# Mutations at the interface of a minibinder with Cas2

The starting design is a three-helix, 76-residue minibinder modelled against the bacterial CRISPR-associated endoribonuclease Cas2.

Target sequence: MQYSGYRLLWLQVLFDLPVVNKEQRKRASDFRNNLLDLGFSMAQFSVYMRHCKGREEAETFIKKIEKYMPDQGTVHMLVITDKQYESIKTFYCGTKSRLKSPDQLLLF

Starting binder sequence: SQEEENRRIAKRLMKEIDDLIDKILKAAPELYYTGKYIYHAMFAAANELKPDPEGSLASFRELISILERILDKVNQ

The two are predicted to dock like this:
Amino acid sequence: MQYSGYRLLWLQVLFDLPVVNKEQRKRASDFRNNLLDLGFSMAQFSVYMRHCKGREEAETFIKKIEKYMPDQGTVHMLVITDKQYESIKTFYCGTKSRLKSPDQLLLF
Amino acid sequence: SQEEENRRIAKRLMKEIDDLIDKILKAAPELYYTGKYIYHAMFAAANELKPDPEGSLASFRELISILERILDKVNQ
């Protein structure tokens, strides 16, 4: 099956939202859930991606996200080609992914 | 369905995690980045709910256990 990956785009959203109080955490959770409802998938902490059928669809989703943009924190949106996406280098560094102990988390 | 039950359990556990983070950050604001890290770890557990529900729910419970131990230390 031939695949036209050159025409496909990925919309990547990176966010760093405040989570000090319940209202801020609610906003962060709502923003994340909105991304999921728009068809984004979590790539890693605070990094969400969605493939798009060309520039017009990517711009449509950018405009939708801008309407729900929180008034605090930082959000980056980036459009890459499917070729660039396939070129992403991924390393699974260290041991298996698992939750940190309380002692380790207290060092933050 | 089992999927609906898992979502209901996850919602309850996520609410508990949020409440524990709130207590910790009120008592020890200097642990902000610890709270933020755990809040994102909760999102990662939620992301696994559909493909690995047993692992996801176990992760939520582990986060709660970690938070309870942190809160105990903070309240000393």

All structures here are predictions, and every change in binding is computed from them, not measured.

Binder helix 1 presents the acidic D18, D19 and D22 to target K22 and R25. Helix 2 occupies the centre, running from target V19 and V20 past F15 and F45 to R32 and M42. Helix 3 lies against the target's C-terminal segment around P102, L105 and L106. Each mutant is compared with its parent, the best design up to that point.

## Helix 3 and the central helix

E62→R is predicted to be helpful. The glutamate in helix 3 has no stable contact with Cas2, whereas the arginine rests against target L99. Its long side chain probably adds packing, and a positive charge here is evidently tolerated. This mutant becomes the parent.

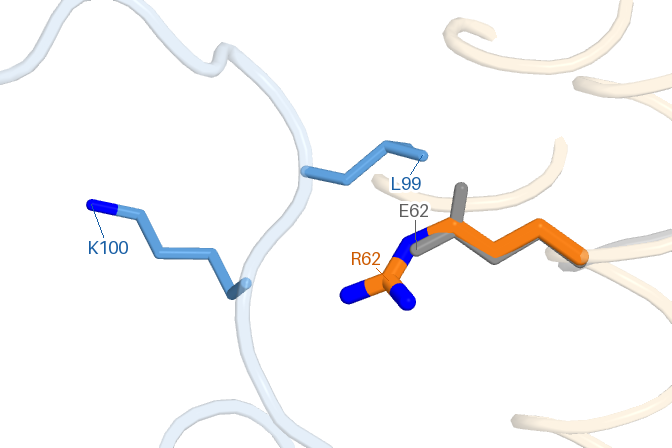
E62→R beside target L99 and K100, with the old side chain in gray, the new one in orange and target residues in blue. In every panel, a dashed line is a polar contact in that particular model; the description keeps to bonds found in a majority of the models.

Combining F43→W with N47→D gives a better predicted binder. The tryptophan keeps the phenylalanine's packing against target S29 and R32, extends to F15 and A28, and trades a backbone hydrogen bond to R32 for a hydrogen bond to S29. Binder position 47 leaves target M42 for a salt bridge with R32. Nearby, binder Y39 loses target V19 and bonds to S29. The larger ring and the new charge pair may both contribute, and both mutations are carried forward.

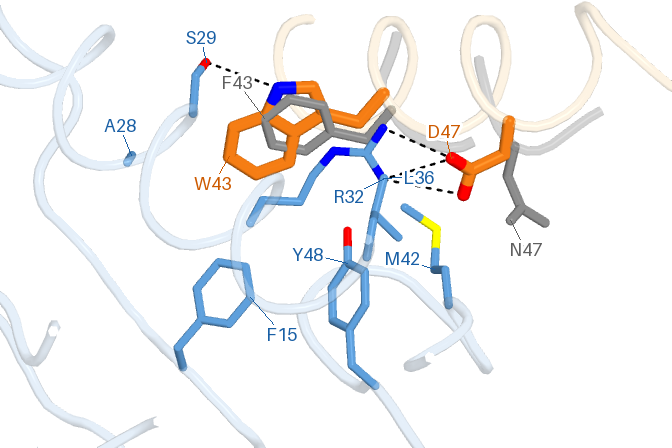
F43→W and N47→D with target F15, A28, S29, R32 and M42.

K36→L yields a poorer predicted binder. The lysine in helix 2 forms a salt bridge with target D16, hydrogen-bonds to the L17 backbone and lies against V19. Leucine retains only the V19 contact, and binder Y32 also loses its bond to the target V19 backbone. Hydrocarbon alone seems unable to replace the charged amine, so the parent keeps K36.

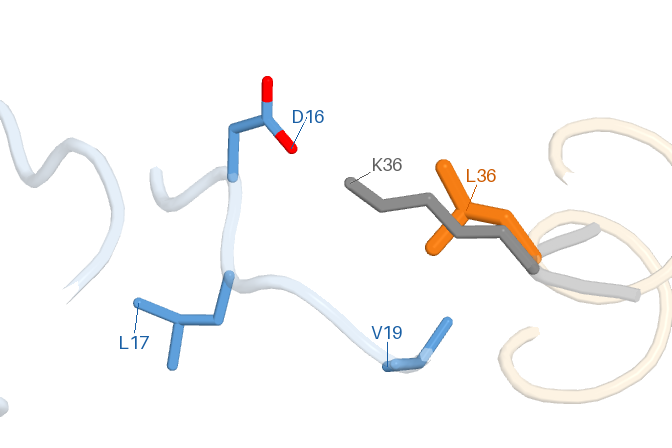
K36→L with target D16, L17 and V19.

Together, Y32→I and I66→W are predicted to be very harmful and are discarded. Isoleucine still touches target V19 and V20 but lacks the tyrosine's hydrogen bond to the V19 backbone. In helix 3, the tryptophan adds target L99 and L105 to the existing P102 contact. The lost bond or the added bulk could be responsible.

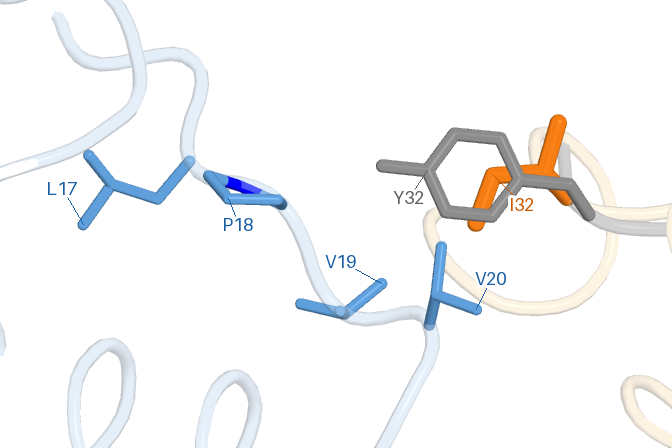
Y32→I beside the target loop from L17 to V20.

## Helix 1 and the centre of the site

D22→P makes a much poorer predicted binder and is not retained. The aspartate lies against target K22 and R25 and pairs with the charge of R25. The mutant cannot be placed reliably on Cas2, so its contacts are unknown. Proline lacks a backbone amide hydrogen and probably disturbs helix 1, besides removing a polar side chain.

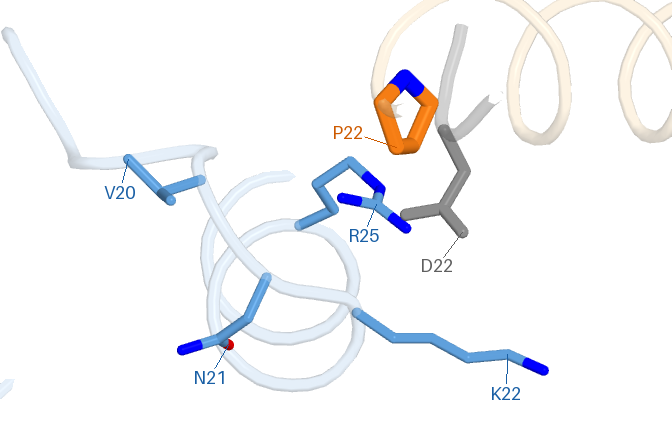
D22→P near target K22 and R25.

W43→N is predicted to be harmful. Asparagine contacts target R32, including through a backbone hydrogen bond, but gives up F15, A28 and S29. Binder Y39 picks up contacts nearby, while binder Y32 and K36 lose hydrogen bonds to the target backbone and binder H40 loses target F15. This surface appears to prefer a large ring, and W43 stays.

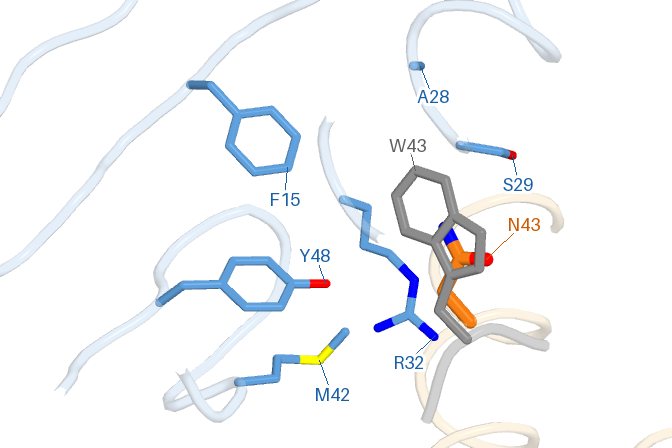
W43→N with target F15, A28, S29 and R32.

## The connecting loop and adjoining helices

L31→M is predicted to be harmless but brings no gain. Neither the parent's leucine nor the methionine holds a persistent target contact from this loop position, which may explain the indifference. The parent is unchanged.

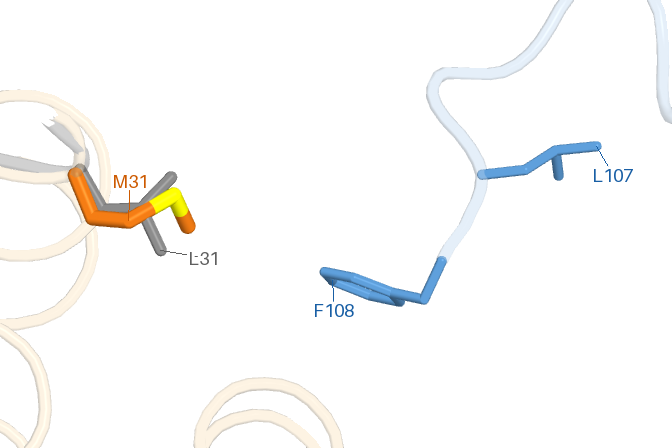
L31→M near target L107 and F108.

The mutant carrying D18→Y, L31→F and Y32→M is a far poorer predicted binder and is dropped. Its position on the target is too uncertain to assign contacts. In the parent, D18 forms salt bridges with target K22 and R25, and Y32 engages target V19 and V20. Replacing these seems more likely to matter than replacing the loosely engaged L31, although the effects are not separated.

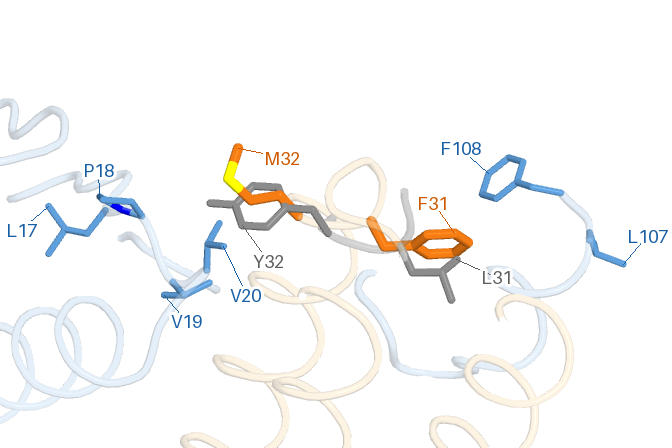
Y32→M and L31→F with target V19, V20, L107 and F108.

D19→Y, K36→I and R69→F are jointly predicted to be very harmful. Binder position 19 loses its salt bridge to target K22, and position 36 loses its bonds to target D16 and L17 while keeping V19. Position 69 remains against target P102. Other helix 1 contacts with target K22 and R25 also disappear, and new contacts with target F108 and K100 do not compensate. As with K36→L, lost charge pairing is a plausible cause. The parent stands.

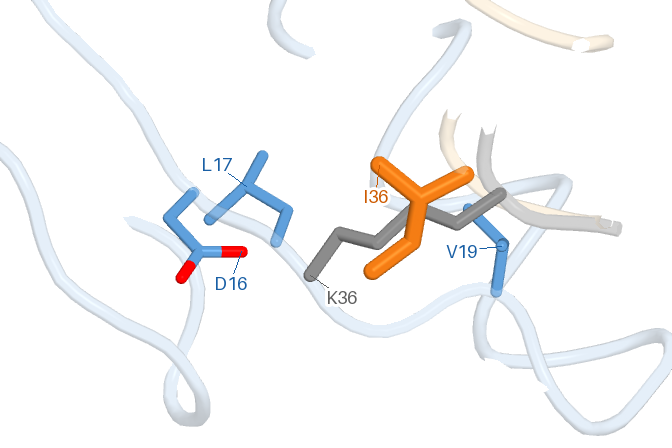
K36→I with target D16, L17 and V19.

A27→K, Y39→L and H40→E together produce a better predicted binder. Binder position 27 has no lasting target contact before or after. L39 keeps target R25 and gains V19, giving up the tyrosine's hydrogen bond to S29. E40 preserves the histidine's contact with target F45 and hydrogen bond to S46, but no longer reaches F15. Elsewhere, binder Y37 and I70 gain packing against target K100 and L105, respectively, while binder K36 loses its bond to target L17. These exchanges do not clearly explain the gain. All three mutations pass into the parent.

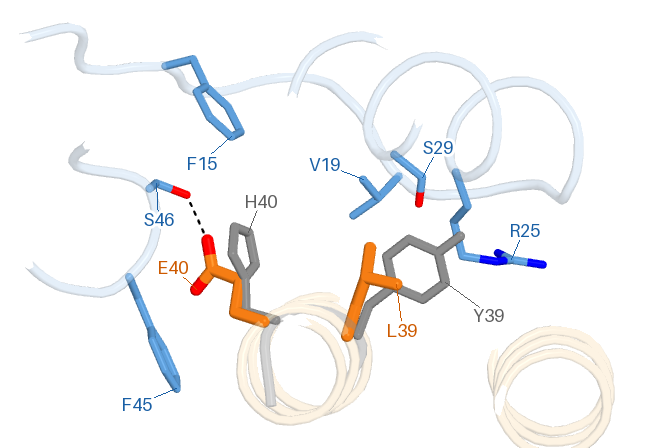
H40→E and Y39→L with target F15, V19, R25, S29, F45 and S46.

## The acidic face of helix 1

D22→T is predicted to be harmless, leaving binding about level. Threonine stays against target K22 and replaces the salt bridge to R25 with a hydrogen bond. A small polar side chain thus appears sufficient here, even without a charge. With no advantage to the change, the parent keeps D22.

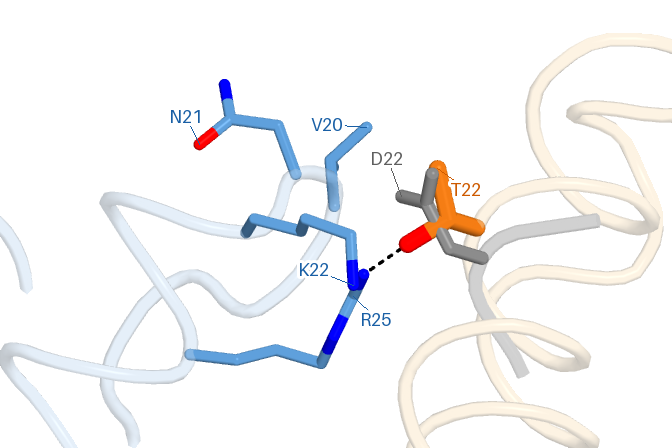
D22→T near target K22 and R25.

With D22→Y, Y32→W and R69→V, the design is a much poorer predicted binder. Y22 touches target K22 but loses R25, which both aspartate and threonine engage. W32 only grazes target V20, where tyrosine covers V19 and V20. V69 keeps target P102, while binder I38 loses target L105. The larger rings may fit poorly, though no single mutation can be blamed, and none is kept.

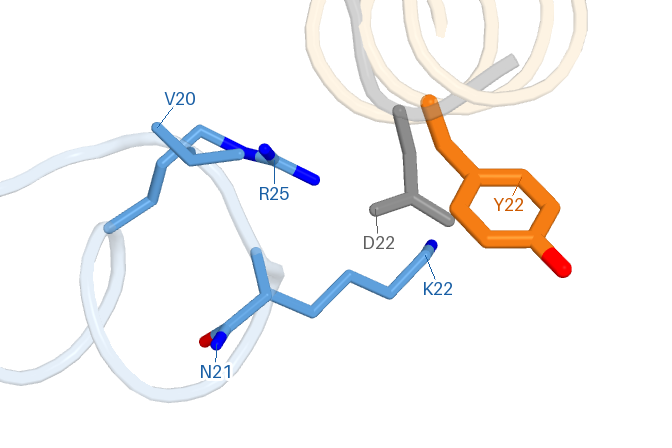
D22→Y near target K22 and R25.

## Helix 2 and the target's C-terminal segment

The combination of W43→A, R62→Q and R69→S is predicted to be strongly harmful and is set aside. Alanine reaches only target R32, losing F15, A28 and S29. Q62 and S69 preserve the contacts with target L99 and P102, respectively. Removal of the indole is the likeliest cause given W43→N, but the loss of the arginines may add to it.

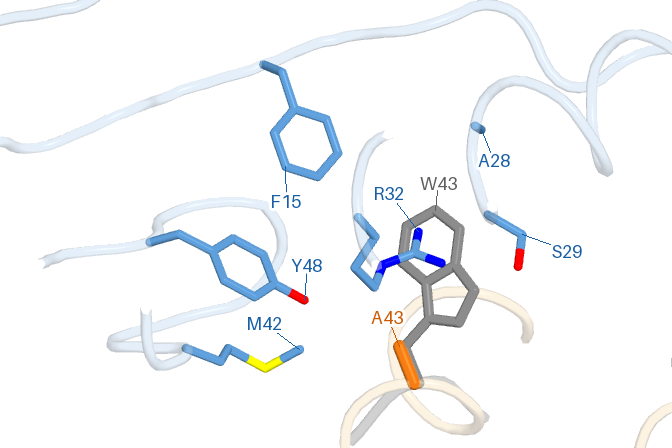
W43→A with target F15, A28, S29 and R32.

A44→K is neither a better nor a poorer predicted binder than the parent. Alanine touches target M42, and lysine reaches F45 as well. The extra packing may be offset by placing a charge near nonpolar side chains. A44 is retained.

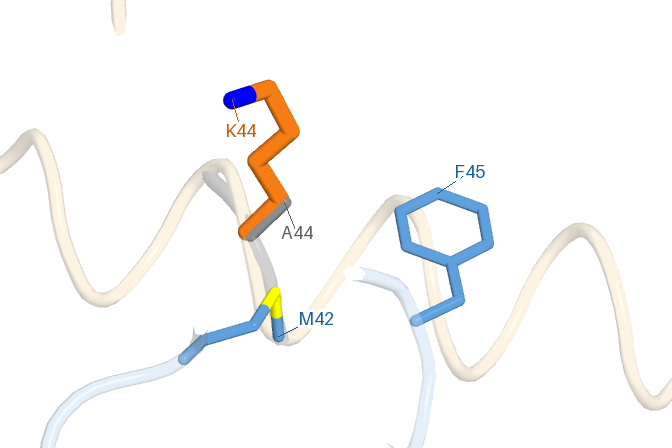
A44→K with target M42 and F45.

L25→F, T34→K and R62→K are predicted to be harmless as a set, without improving on the parent. F25 keeps target V20. K34 preserves the threonine's packing and hydrogen bond at target L105 and adds F108. K62 leaves target L99 and only brushes D103. Among other shifts, binder L63 and I66 gain contacts with the target's C-terminal segment, R69 and I70 lose some, and W43 loses its bond to target S29. Gains and losses may cancel, and the set is not adopted.

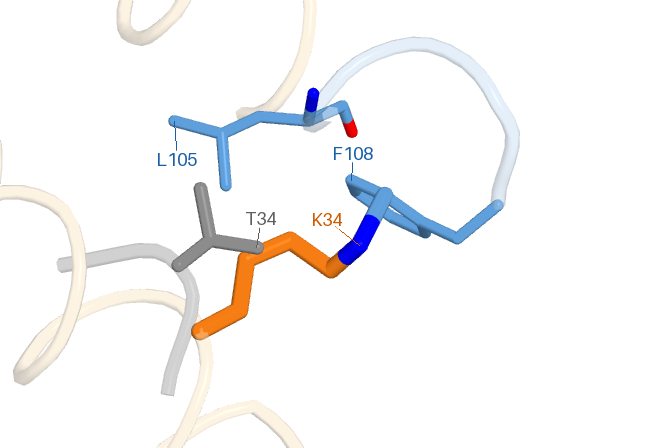
T34→K with target L105 and F108.

Pairing D19→Q with D47→W gives a far poorer predicted binder. The salt bridges to target K22 and R32 both disappear: glutamine makes only marginal contact with K22, and tryptophan lies instead against target L36, S41 and M42. Binder T34, L39 and R62 also lose interactions. The new packing apparently cannot make up for these losses, and the parent is kept.

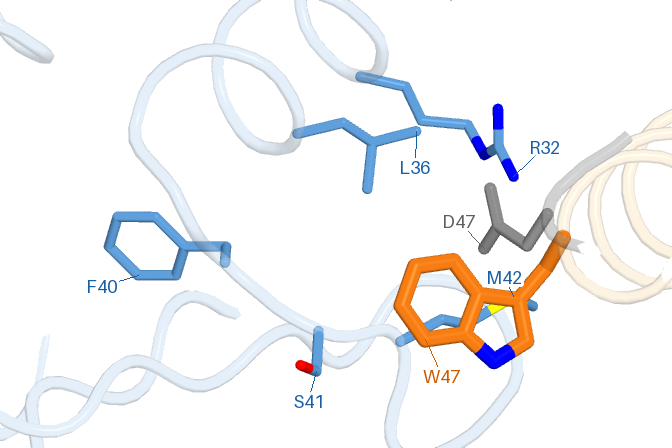
D47→W with target R32, L36, S41 and M42.

## The complete interface

The best design carries A27→K, Y39→L, H40→E, F43→W, N47→D and E62→R. It is a far better predicted binder than the starting design, and its interface is modelled with confidence.

Final binder sequence: SQEEENRRIAKRLMKEIDDLIDKILKKAPELYYTGKYILEAMWAAADELKPDPEGSLASFRRLISILERILDKVNQ

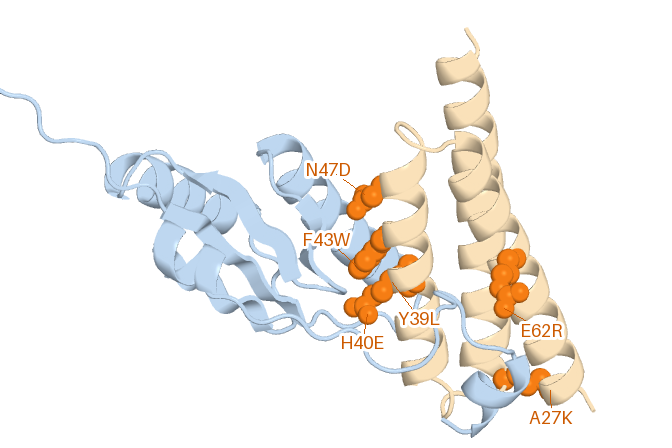
The final complex, with Cas2 in pale blue, the binder in pale orange and side chains that differ from the start as orange spheres.

The predictions favor a large aromatic residue at binder position 43, where tryptophan spans target F15, A28, S29 and R32, and a lysine at 36 to pair with target D16. Arginine is preferred to glutamate at 62, beside target L99. Position 22 suits a small polar residue that engages target R25. Single mutants support each of these preferences.

Combined mutations suggest, less directly, keeping acids at binder positions 18, 19 and 47 opposite target K22, R25 and R32, and tyrosine at 32 against target V19 and V20. Leucine at 39 and glutamate at 40 are compatible with this arrangement, while binder T34, Y37, I38 and helix 3 hold the target's C-terminal segment. Positions 31 and 44 tolerate the single mutations tried.

The predictions disfavor proline at position 22, a small side chain at 43, and the exchange of salt-bridging residues for hydrophobic ones, even when the mutant gains new packing.